Student: The target is a heme oxygenase from Roseibium: MPETALKIPPVRFYLAEQTRTSHELVDKRAEVFDLTLAEGVTQFLRFMYRGISAIEAGLDESHAARIFPLWSERKRAAMIGAELAETALAWSEDEVTQQALDFRSEAEVWGALYVLEGSRLGARILVNRSELMSKSDFFQETARCRYWPEFLVQLEQADMRLDDRAGMAEGACRAFAAFPG

The starting design is a 74-residue minibinder: DDDDDDDDDDDETDLKRRRRLLSRFQEAFIKAFDKKFEERAKKTGTPSSSFFALLMFMSAYYLAQFERRMLERQ

Predicted complex (target, then binder):
């Protein structure tokens, strides 16, 4: 009954619930890409590059490496750009002229990191089920790296230290908004 | 039946134990989802492209829901 509902859930459950609508919107924007075709995978990579590069730029400007020491090892935008340069007919990094996102607190930085690291889970299933994705350096690297559990441990510690879940949710939602409409 | 080498009792091993538990939930989720994916593919053929994109973003949400159900059974 209500008395047992007073326990504070882990922050990963809170963030999942607070970002559900943001997840759904990004999925809807991504559904136009036919991932059974090489051109569709290329278009999806462009979509991912635009979102990820804007988030990473914002995290760099917020000095995320001081907050999360593994940050520089977790960046992926350069890998996506290199793959697009090899596979896209008319690729240019200048096509992505997005403003760097503004993360205004440590909690918002953790929220943005949650979005980036959470995107790794599905790759494990996709590369085993799609020959096209198994050939992609981005998808293979994302699937091979088992960073999510380690990230969640650090996120829980940050939650206890900062006690600012609303800020974490705000950073996560702002990060999801970086993926183009 | 013969060995008691569970000796991860210091503070550093608490973090390793928590990480290991989260990894086990993640692996269990992937196996369950993989099985469901096989069943759907048999009934409807190859899933649509939107289903693949959904896996990249919604997996963290679905894993959290899967973990909550597992914890509630304890």
């Amino acid at each position: 009954m209500p008395e047992t509902a007073l326990k504070i859930p882990p922050v990963r459950f809170y963030l999942a619930e607070q970002t559900r609508t943001s997840h759904e919107l990004v999925d809807k924007r991504a559904e136009v890409f036919d991932l059974t075709l090489a051109e569709g995978v290329t278009q999806f990579l462009r979509f991912m590059y635009r979102g990820i590069s804007a988030i990473e730029a914002g995290l760099d400007e917020s000095h995320a490496a001081r907050i999360f020491p593994l940050w520089s090892e977790r960046k992926r935008a350069a890998m996506i750009g290199a793959e697009l340069a090899e596979t896209a007919l008319a690729w240019s990094e200048d096509e992505v002229t997005q403003q760097a996102l503004d993360f205004r607190s440590e909690a918002e930085v953790w929220g943005a990191l949650y979005v980036l690291e959470g995107s790794r889970l599905g790759a494990r299933i996709l590369v085993n089920r799609s020959e096209l994705m198994s050939k992609s350096d981005f998808f293979q690297e994302t699937a091979r790296c088992r960073y999510w559990p380690e990230f969640l441990v650090q996120l829980e510690q940050a939650d206890m230290r900062l006690d600012d879940r609303a800020g974490m949710a705000e950073g996560a939602c702002r990060a999801f908004a970086a993926f183009p409409g | 039946d013969d060995d008691d080498d569970d000796d991860d009792d210091d503070d550093e091993t608490d973090l390793k134990r928590r990480r290991r538990l989260l990894s086990r939930f993640q692996e269990a989720f992937i196996k369950a989802f993989d099985k469901k994916f096989e069943e759907r593919a048999k009934k409807t053929g190859t899933p649509s492209s939107s289903f693949f994109a959904l896996l990249m973003f919604m997996s963290a949400y679905y894993l959290a829901q899967f973990e909550r159900r597992m914890l509630e059974r304890q």

How does it sit on the target?

Tutor: It uses two helices. The first runs past the target's Pro149, Arg124 and Arg129, forming salt bridges with both arginines. The second sets binder Met56 and Phe57 into a hydrophobic region around target Phe44, Phe47 and Met48, then continues past target His23 toward Phe13. All structures here are modelled, and every effect on binding is an estimate untested by experiment.

Student: The first round is L63W, where the binder's leucine on the second helix touches target Leu121. What happens?

Tutor: Computed binding holds about level, so the starting design remains the current lead. Tryptophan also reaches target Trp148 and Leu152, but contacts lost along the first helix may offset that.

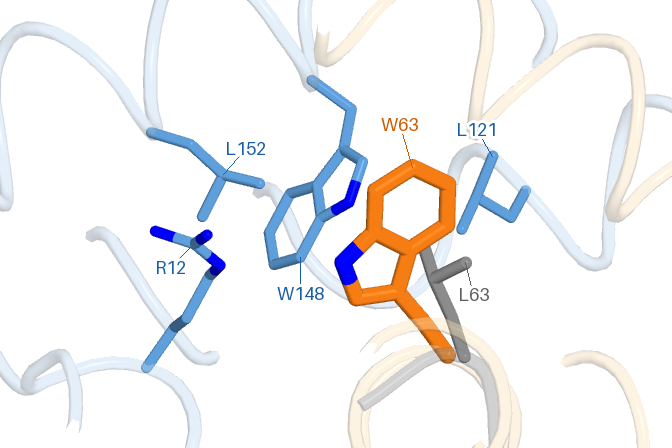
L63W beside target Leu121, Trp148 and Leu152, with the old side chain gray, the new one orange and target residues blue. Each close-up shows one of several predicted models, with close polar atoms joined by dashes; the text counts only contacts that most of the models share.

Student: What about S49K? Binder Ser49 hydrogen-bonds to the backbone of target Phe33 and touches Asp34 and Leu35 in the same loop.

Tutor: The modelled interface is neither better nor worse, and serine stays. Lysine keeps only the contact with target Asp34, suggesting that the hydrogen bond is not decisive.

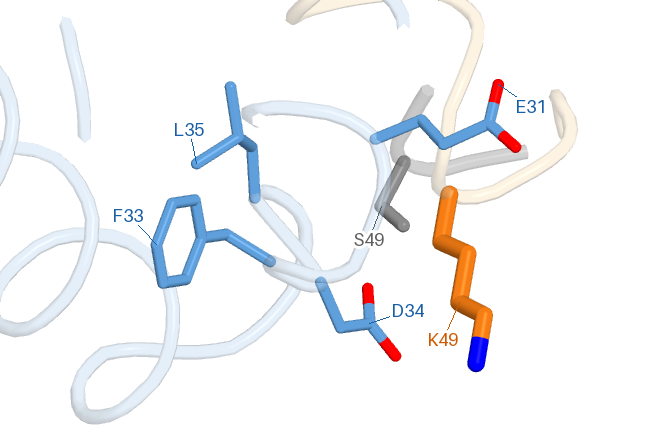
S49K beside target Phe33, Asp34 and Leu35.

Student: Next is R18V+F52Y+F57N. Binder Arg18 pairs with target Glu156, Phe52 touches target Leu126, and Phe57 lies among target Val26, Phe47, Met48 and Phe179.

Tutor: Computed binding goes down. Val18 loses the salt bridge, Tyr52 adds target Leu35 and Thr36, and Asn57 trades the hydrophobic cluster for a hydrogen bond to target Asp27. Vacating that pocket is a plausible cost, though the replacements cannot be separated.

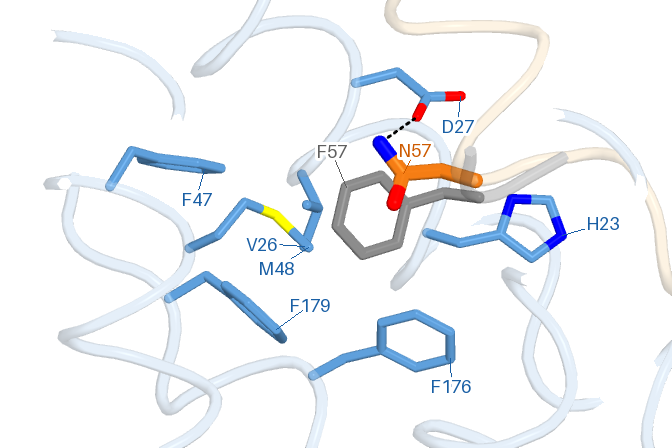
F57N with target Val26, Asp27, Phe47 and Met48.

Student: How does L63F fare, at the binder leucine resting against target Leu121?

Tutor: The modelled interface improves, and this becomes the current lead. Phe63 touches target Leu121 and Trp148, while binder Phe52 gains target Met133 and Phe57 gains target Asp27 and Ala30. Tryptophan also reaches Trp148 without benefit, so the smaller ring probably fits in a way that seats the helix better.

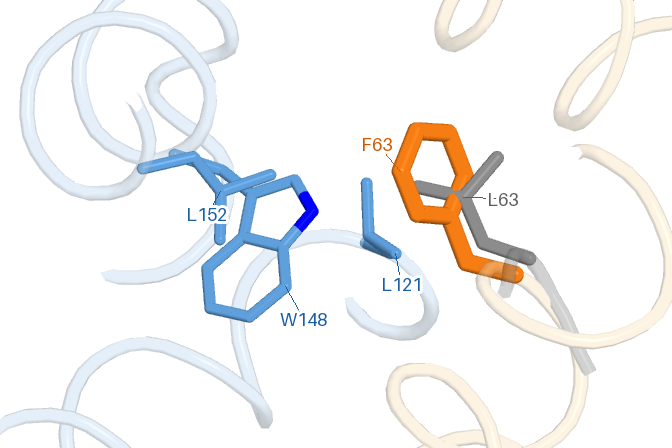
L63F beside target Leu121, Trp148 and Leu152.

Student: On that background comes Y61R. Binder Tyr61 lies against target Ala16 and Arg20, and hydrogen-bonds to the latter.

Tutor: Here computed binding goes down. Arginine keeps both neighbours but loses the hydrogen bond and brings a positive charge close to target Arg20, so repulsion is a likely cause.

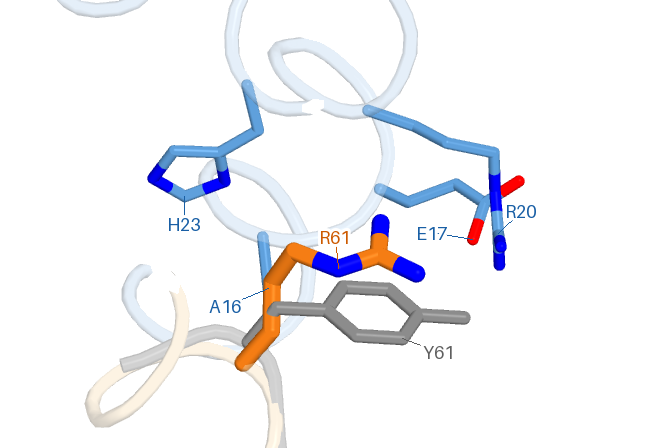
Y61R near target Ala16 and Arg20.

Student: And A53P, where the binder's alanine touches target Ala30?

Tutor: The modelled interface deteriorates. Proline additionally reaches target Leu35 and Phe44, but it lacks a backbone amide hydrogen and may strain the second helix. Contacts on the first helix shift as well.

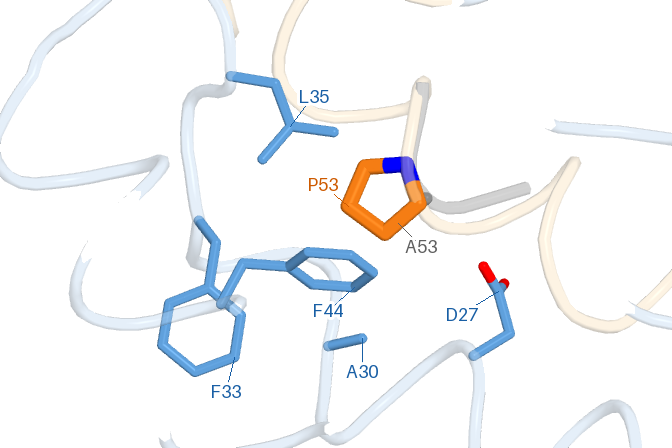
A53P near target Ala30, Leu35 and Phe44.

Student: What does F57V do? Binder Phe57 now contacts target Val26, Asp27, Ala30, Phe44, Phe47, Met48 and Phe179.

Tutor: It sends computed binding down. Valine touches only target Val26 and Phe176. Since this replacement comes alone, it suggests that being hydrophobic is not enough: the side chain probably needs the bulk to fill the pocket.

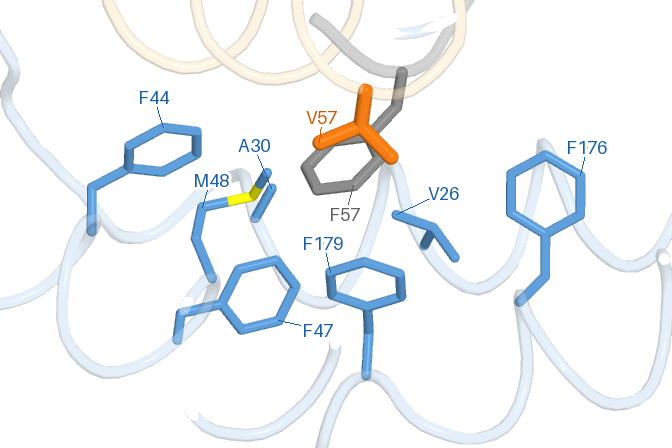
F57V among target Val26, Phe44, Phe47, Met48 and Phe176.

Student: Now L22A+A53V+A60I. Binder Leu22 touches target Pro149 and Leu152, Ala53 touches target Ala30, and Ala60 meets target Gly118 and Trp148.

Tutor: With these, the modelled interface deteriorates. Ala22 loses target Leu152, Val53 adds target Glu31 and Leu35, and Ile60 adds target His23 and Tyr114. Lost packing on one helix or crowding on the other could be responsible.

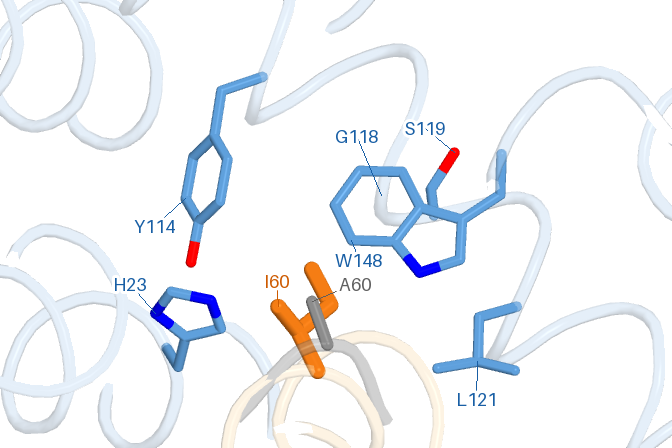
A60I among target His23, Tyr114, Gly118 and Trp148.

Student: What about R18K+F33L+A60D? Binder Arg18 now just grazes target Val153 and Met160, binder Phe33 touches target Ile125, and Ala60 still meets target Gly118 and Trp148.

Tutor: Computed binding goes up, and all three join L63F in the current lead. Lys18 stays peripheral and Leu33 keeps target Ile125. Asp60 retains the alanine's neighbours and hydrogen-bonds to target His23. A short carboxylate suits a histidine partner, making this an attractive explanation, though the round does not isolate it.

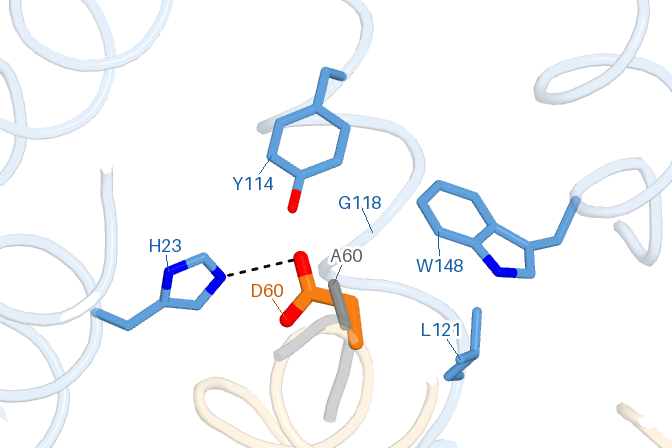
A60D among target His23, Gly118 and Trp148.

Student: Then comes Q26E+D60P+Y61R. Binder Gln26 touches target Trp148 and Pro149, Asp60 bonds to target His23, and Tyr61 lies along target Ala16, Arg20 and His23.

Tutor: The modelled interface deteriorates sharply. Glu26 trades target Trp148 for Leu121, and Pro60 loses the hydrogen bond. Arg61 gains a salt bridge to target Glu24 but again approaches target Arg20. The lost bond, a proline within the helix and charge repulsion may add up.

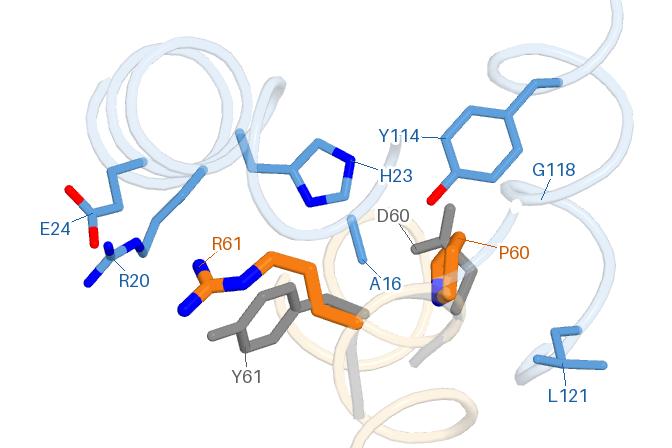
D60P+Y61R near target Arg20, His23 and Glu24.

Student: How about I30Y+S50G+F57M? Binder Ile30 touches target Arg124, Ser50 touches target Glu31, and Phe57 occupies its hydrophobic pocket.

Tutor: Computed binding goes down, although Tyr30 hydrogen-bonds to the backbone of target Leu121. Gly50 hardly reaches the target, and Met57 lacks the ring's contacts with target Ala30 and Phe47. A looser pocket or glycine's flexibility might outweigh the new bond.

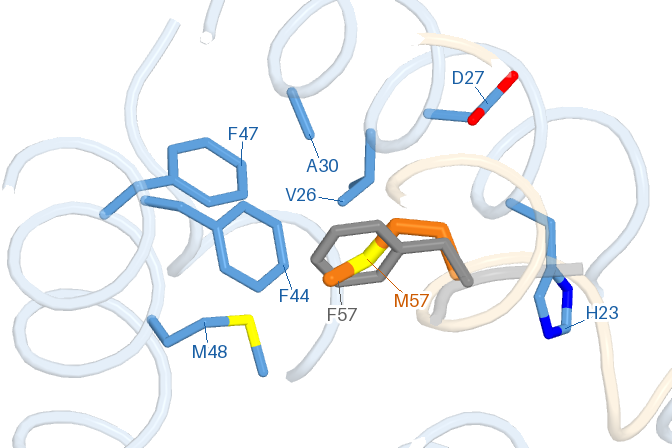
F57M among target Val26, Phe44, Phe47 and Met48.

Student: Next is R19L+F37V+M58K. Binder Arg19 pairs with target Glu150, Phe37 lies on target Ile125 and Arg129, and Met58 touches target His23, Glu24 and Asp27.

Tutor: The modelled interface deteriorates. Leu19 adds target Val153 but gives up the salt bridge, Val37 keeps the same neighbours, and Lys58 retains only target His23, pairing with neither nearby acid. The losses at either 19 or 58 could matter.

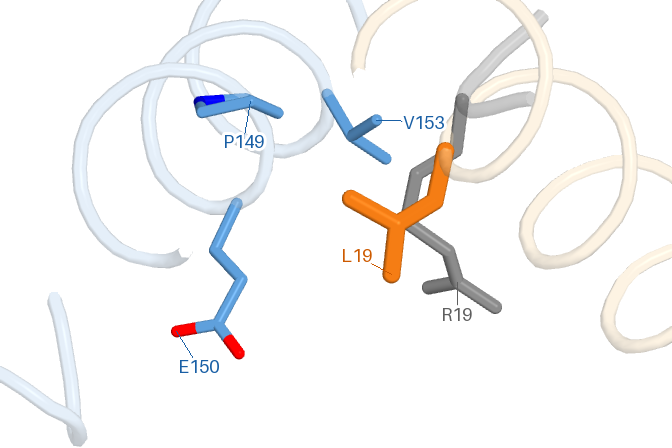
R19L beside target Pro149, Glu150 and Val153.

Student: And L22K alone, at the binder leucine against target Pro149 and Leu152?

Tutor: Computed binding goes down. Lysine keeps those contacts and forms a salt bridge with target Glu3, but also sits close to target Arg12. Placing a charge on a hydrophobic patch beside a like charge probably costs more than the bridge returns.

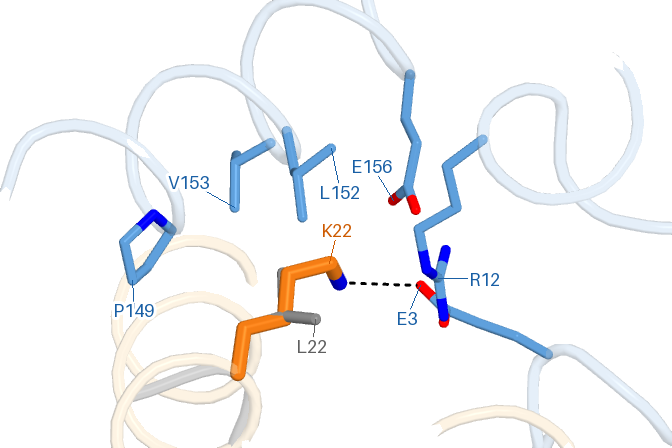
L22K near target Glu3, Arg12, Pro149 and Leu152.

Student: What follows from F52Y+F63T+R68L? Binder Phe52 touches target Leu35, Leu126 and Met133, Phe63 meets target Leu121 and Trp148, and Arg68 rests on target Phe13 while pairing with target Glu17.

Tutor: Computed binding goes down steeply. The binder cannot be placed reliably, so there are no new contacts to interpret. Removing both an aromatic ring and a salt bridge could contribute, but that is conjecture.

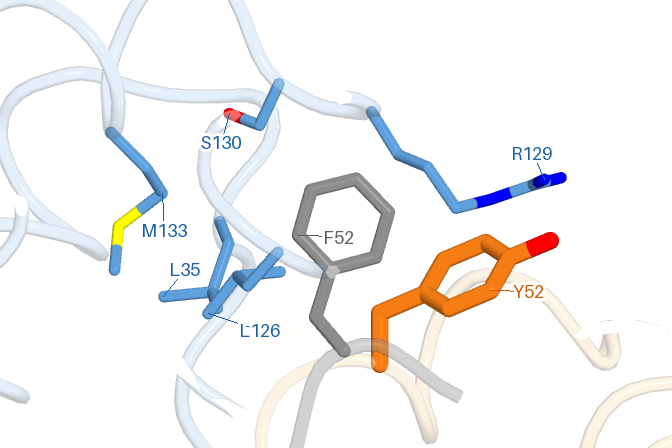
F52Y with target Leu35, Leu126 and Met133.

Student: Consider F29V+M58L+F63Y. Binder Phe29 only brushes target Leu121, Met58 spans target His23, Glu24 and Asp27, and Phe63 sits against target Leu121 and Trp148.

Tutor: The modelled interface deteriorates greatly. Val29 makes no consistent contact, and Leu58 keeps only target Asp27. Tyr63 holds its neighbours and adds target Leu152, though its hydroxyl may be ill suited to that nonpolar setting. The contacts alone do not explain so large a drop.

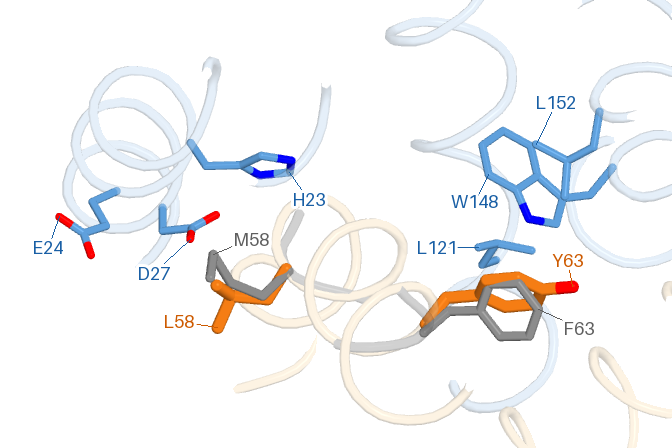
F63Y+M58L with target His23, Asp27, Leu121 and Trp148.

Student: What does D60P do by itself? Binder Asp60 bonds to target His23 and touches target Gly118 and Trp148.

Tutor: Computed binding goes down. Proline keeps those neighbours and adds target Tyr114, but cannot make the side-chain hydrogen bond. That supports a role for the bond, although proline may also disturb the helix.

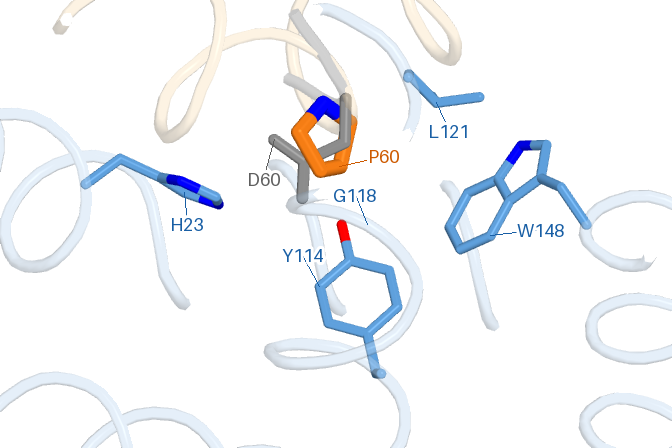
D60P among target His23, Tyr114, Gly118 and Trp148.

Student: And E27W+F37D+Y61D? Binder Glu27 pairs with target Arg124, Phe37 covers target Ile125 and Arg129, and Tyr61 touches target Ala16, Arg20 and His23.

Tutor: The modelled interface deteriorates severely, and no trustworthy arrangement of the complex emerges. Losing a salt bridge while turning two aromatic contacts into charges is a possible reason, but no single replacement can be blamed.

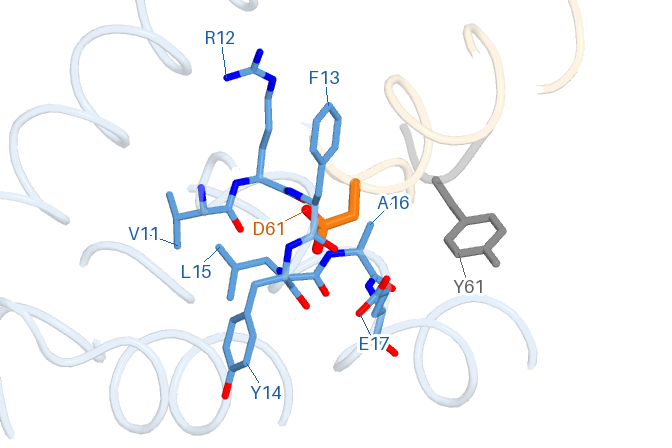
Y61D laid onto the earlier design's pose, with target Phe13, Ala16 and Glu17.

Student: Which design comes out best overall?

Tutor: The current lead, carrying R18K+F33L+A60D+L63F. Its computed binding is far above that of the start, and its interface is predicted with confidence. Its sequence is: DDDDDDDDDDDETDLKRKRRLLSRFQEAFIKALDKKFEERAKKTGTPSSSFFALLMFMSDYYFAQFERRMLERQ

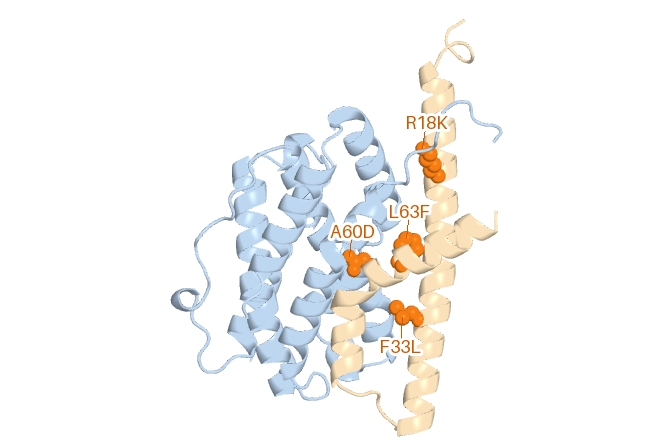
The whole final complex, with the target pale blue, the binder pale orange and the side chains of R18K+F33L+A60D+L63F as orange spheres.

Student: So what does this target want from a binder?

Tutor: The predictions favor a second helix with well-fitted hydrophobic side chains. The clearest cases are phenylalanine at binder position 57, filling the pocket around target Phe44, Phe47 and Met48, and phenylalanine at 63, against target Leu121 and Trp148, where tryptophan brings no gain. Between them, they favor Tyr61 beside target Arg20 and Asp60 bonded to target His23, although the aspartate's advantage over alanine appears only alongside other replacements.

On the first helix, they favor nonpolar Leu22 against target Pro149 and Leu152. The best design also keeps salt bridges from binder Arg19 to target Glu150, Glu27 to target Arg124, and Asp34 and Glu38 to target Arg129, plus second-helix bridges from Glu67 to target Arg12 and Arg68 to target Glu17. None of these is tested alone.

The predictions disfavor proline at binder positions 53 and 60, a small side chain at 57, and positive charge at 22 or 61, next to target Arg12 and Arg20. Extra contacts seem to help only when shape, charge and helix geometry suit the site.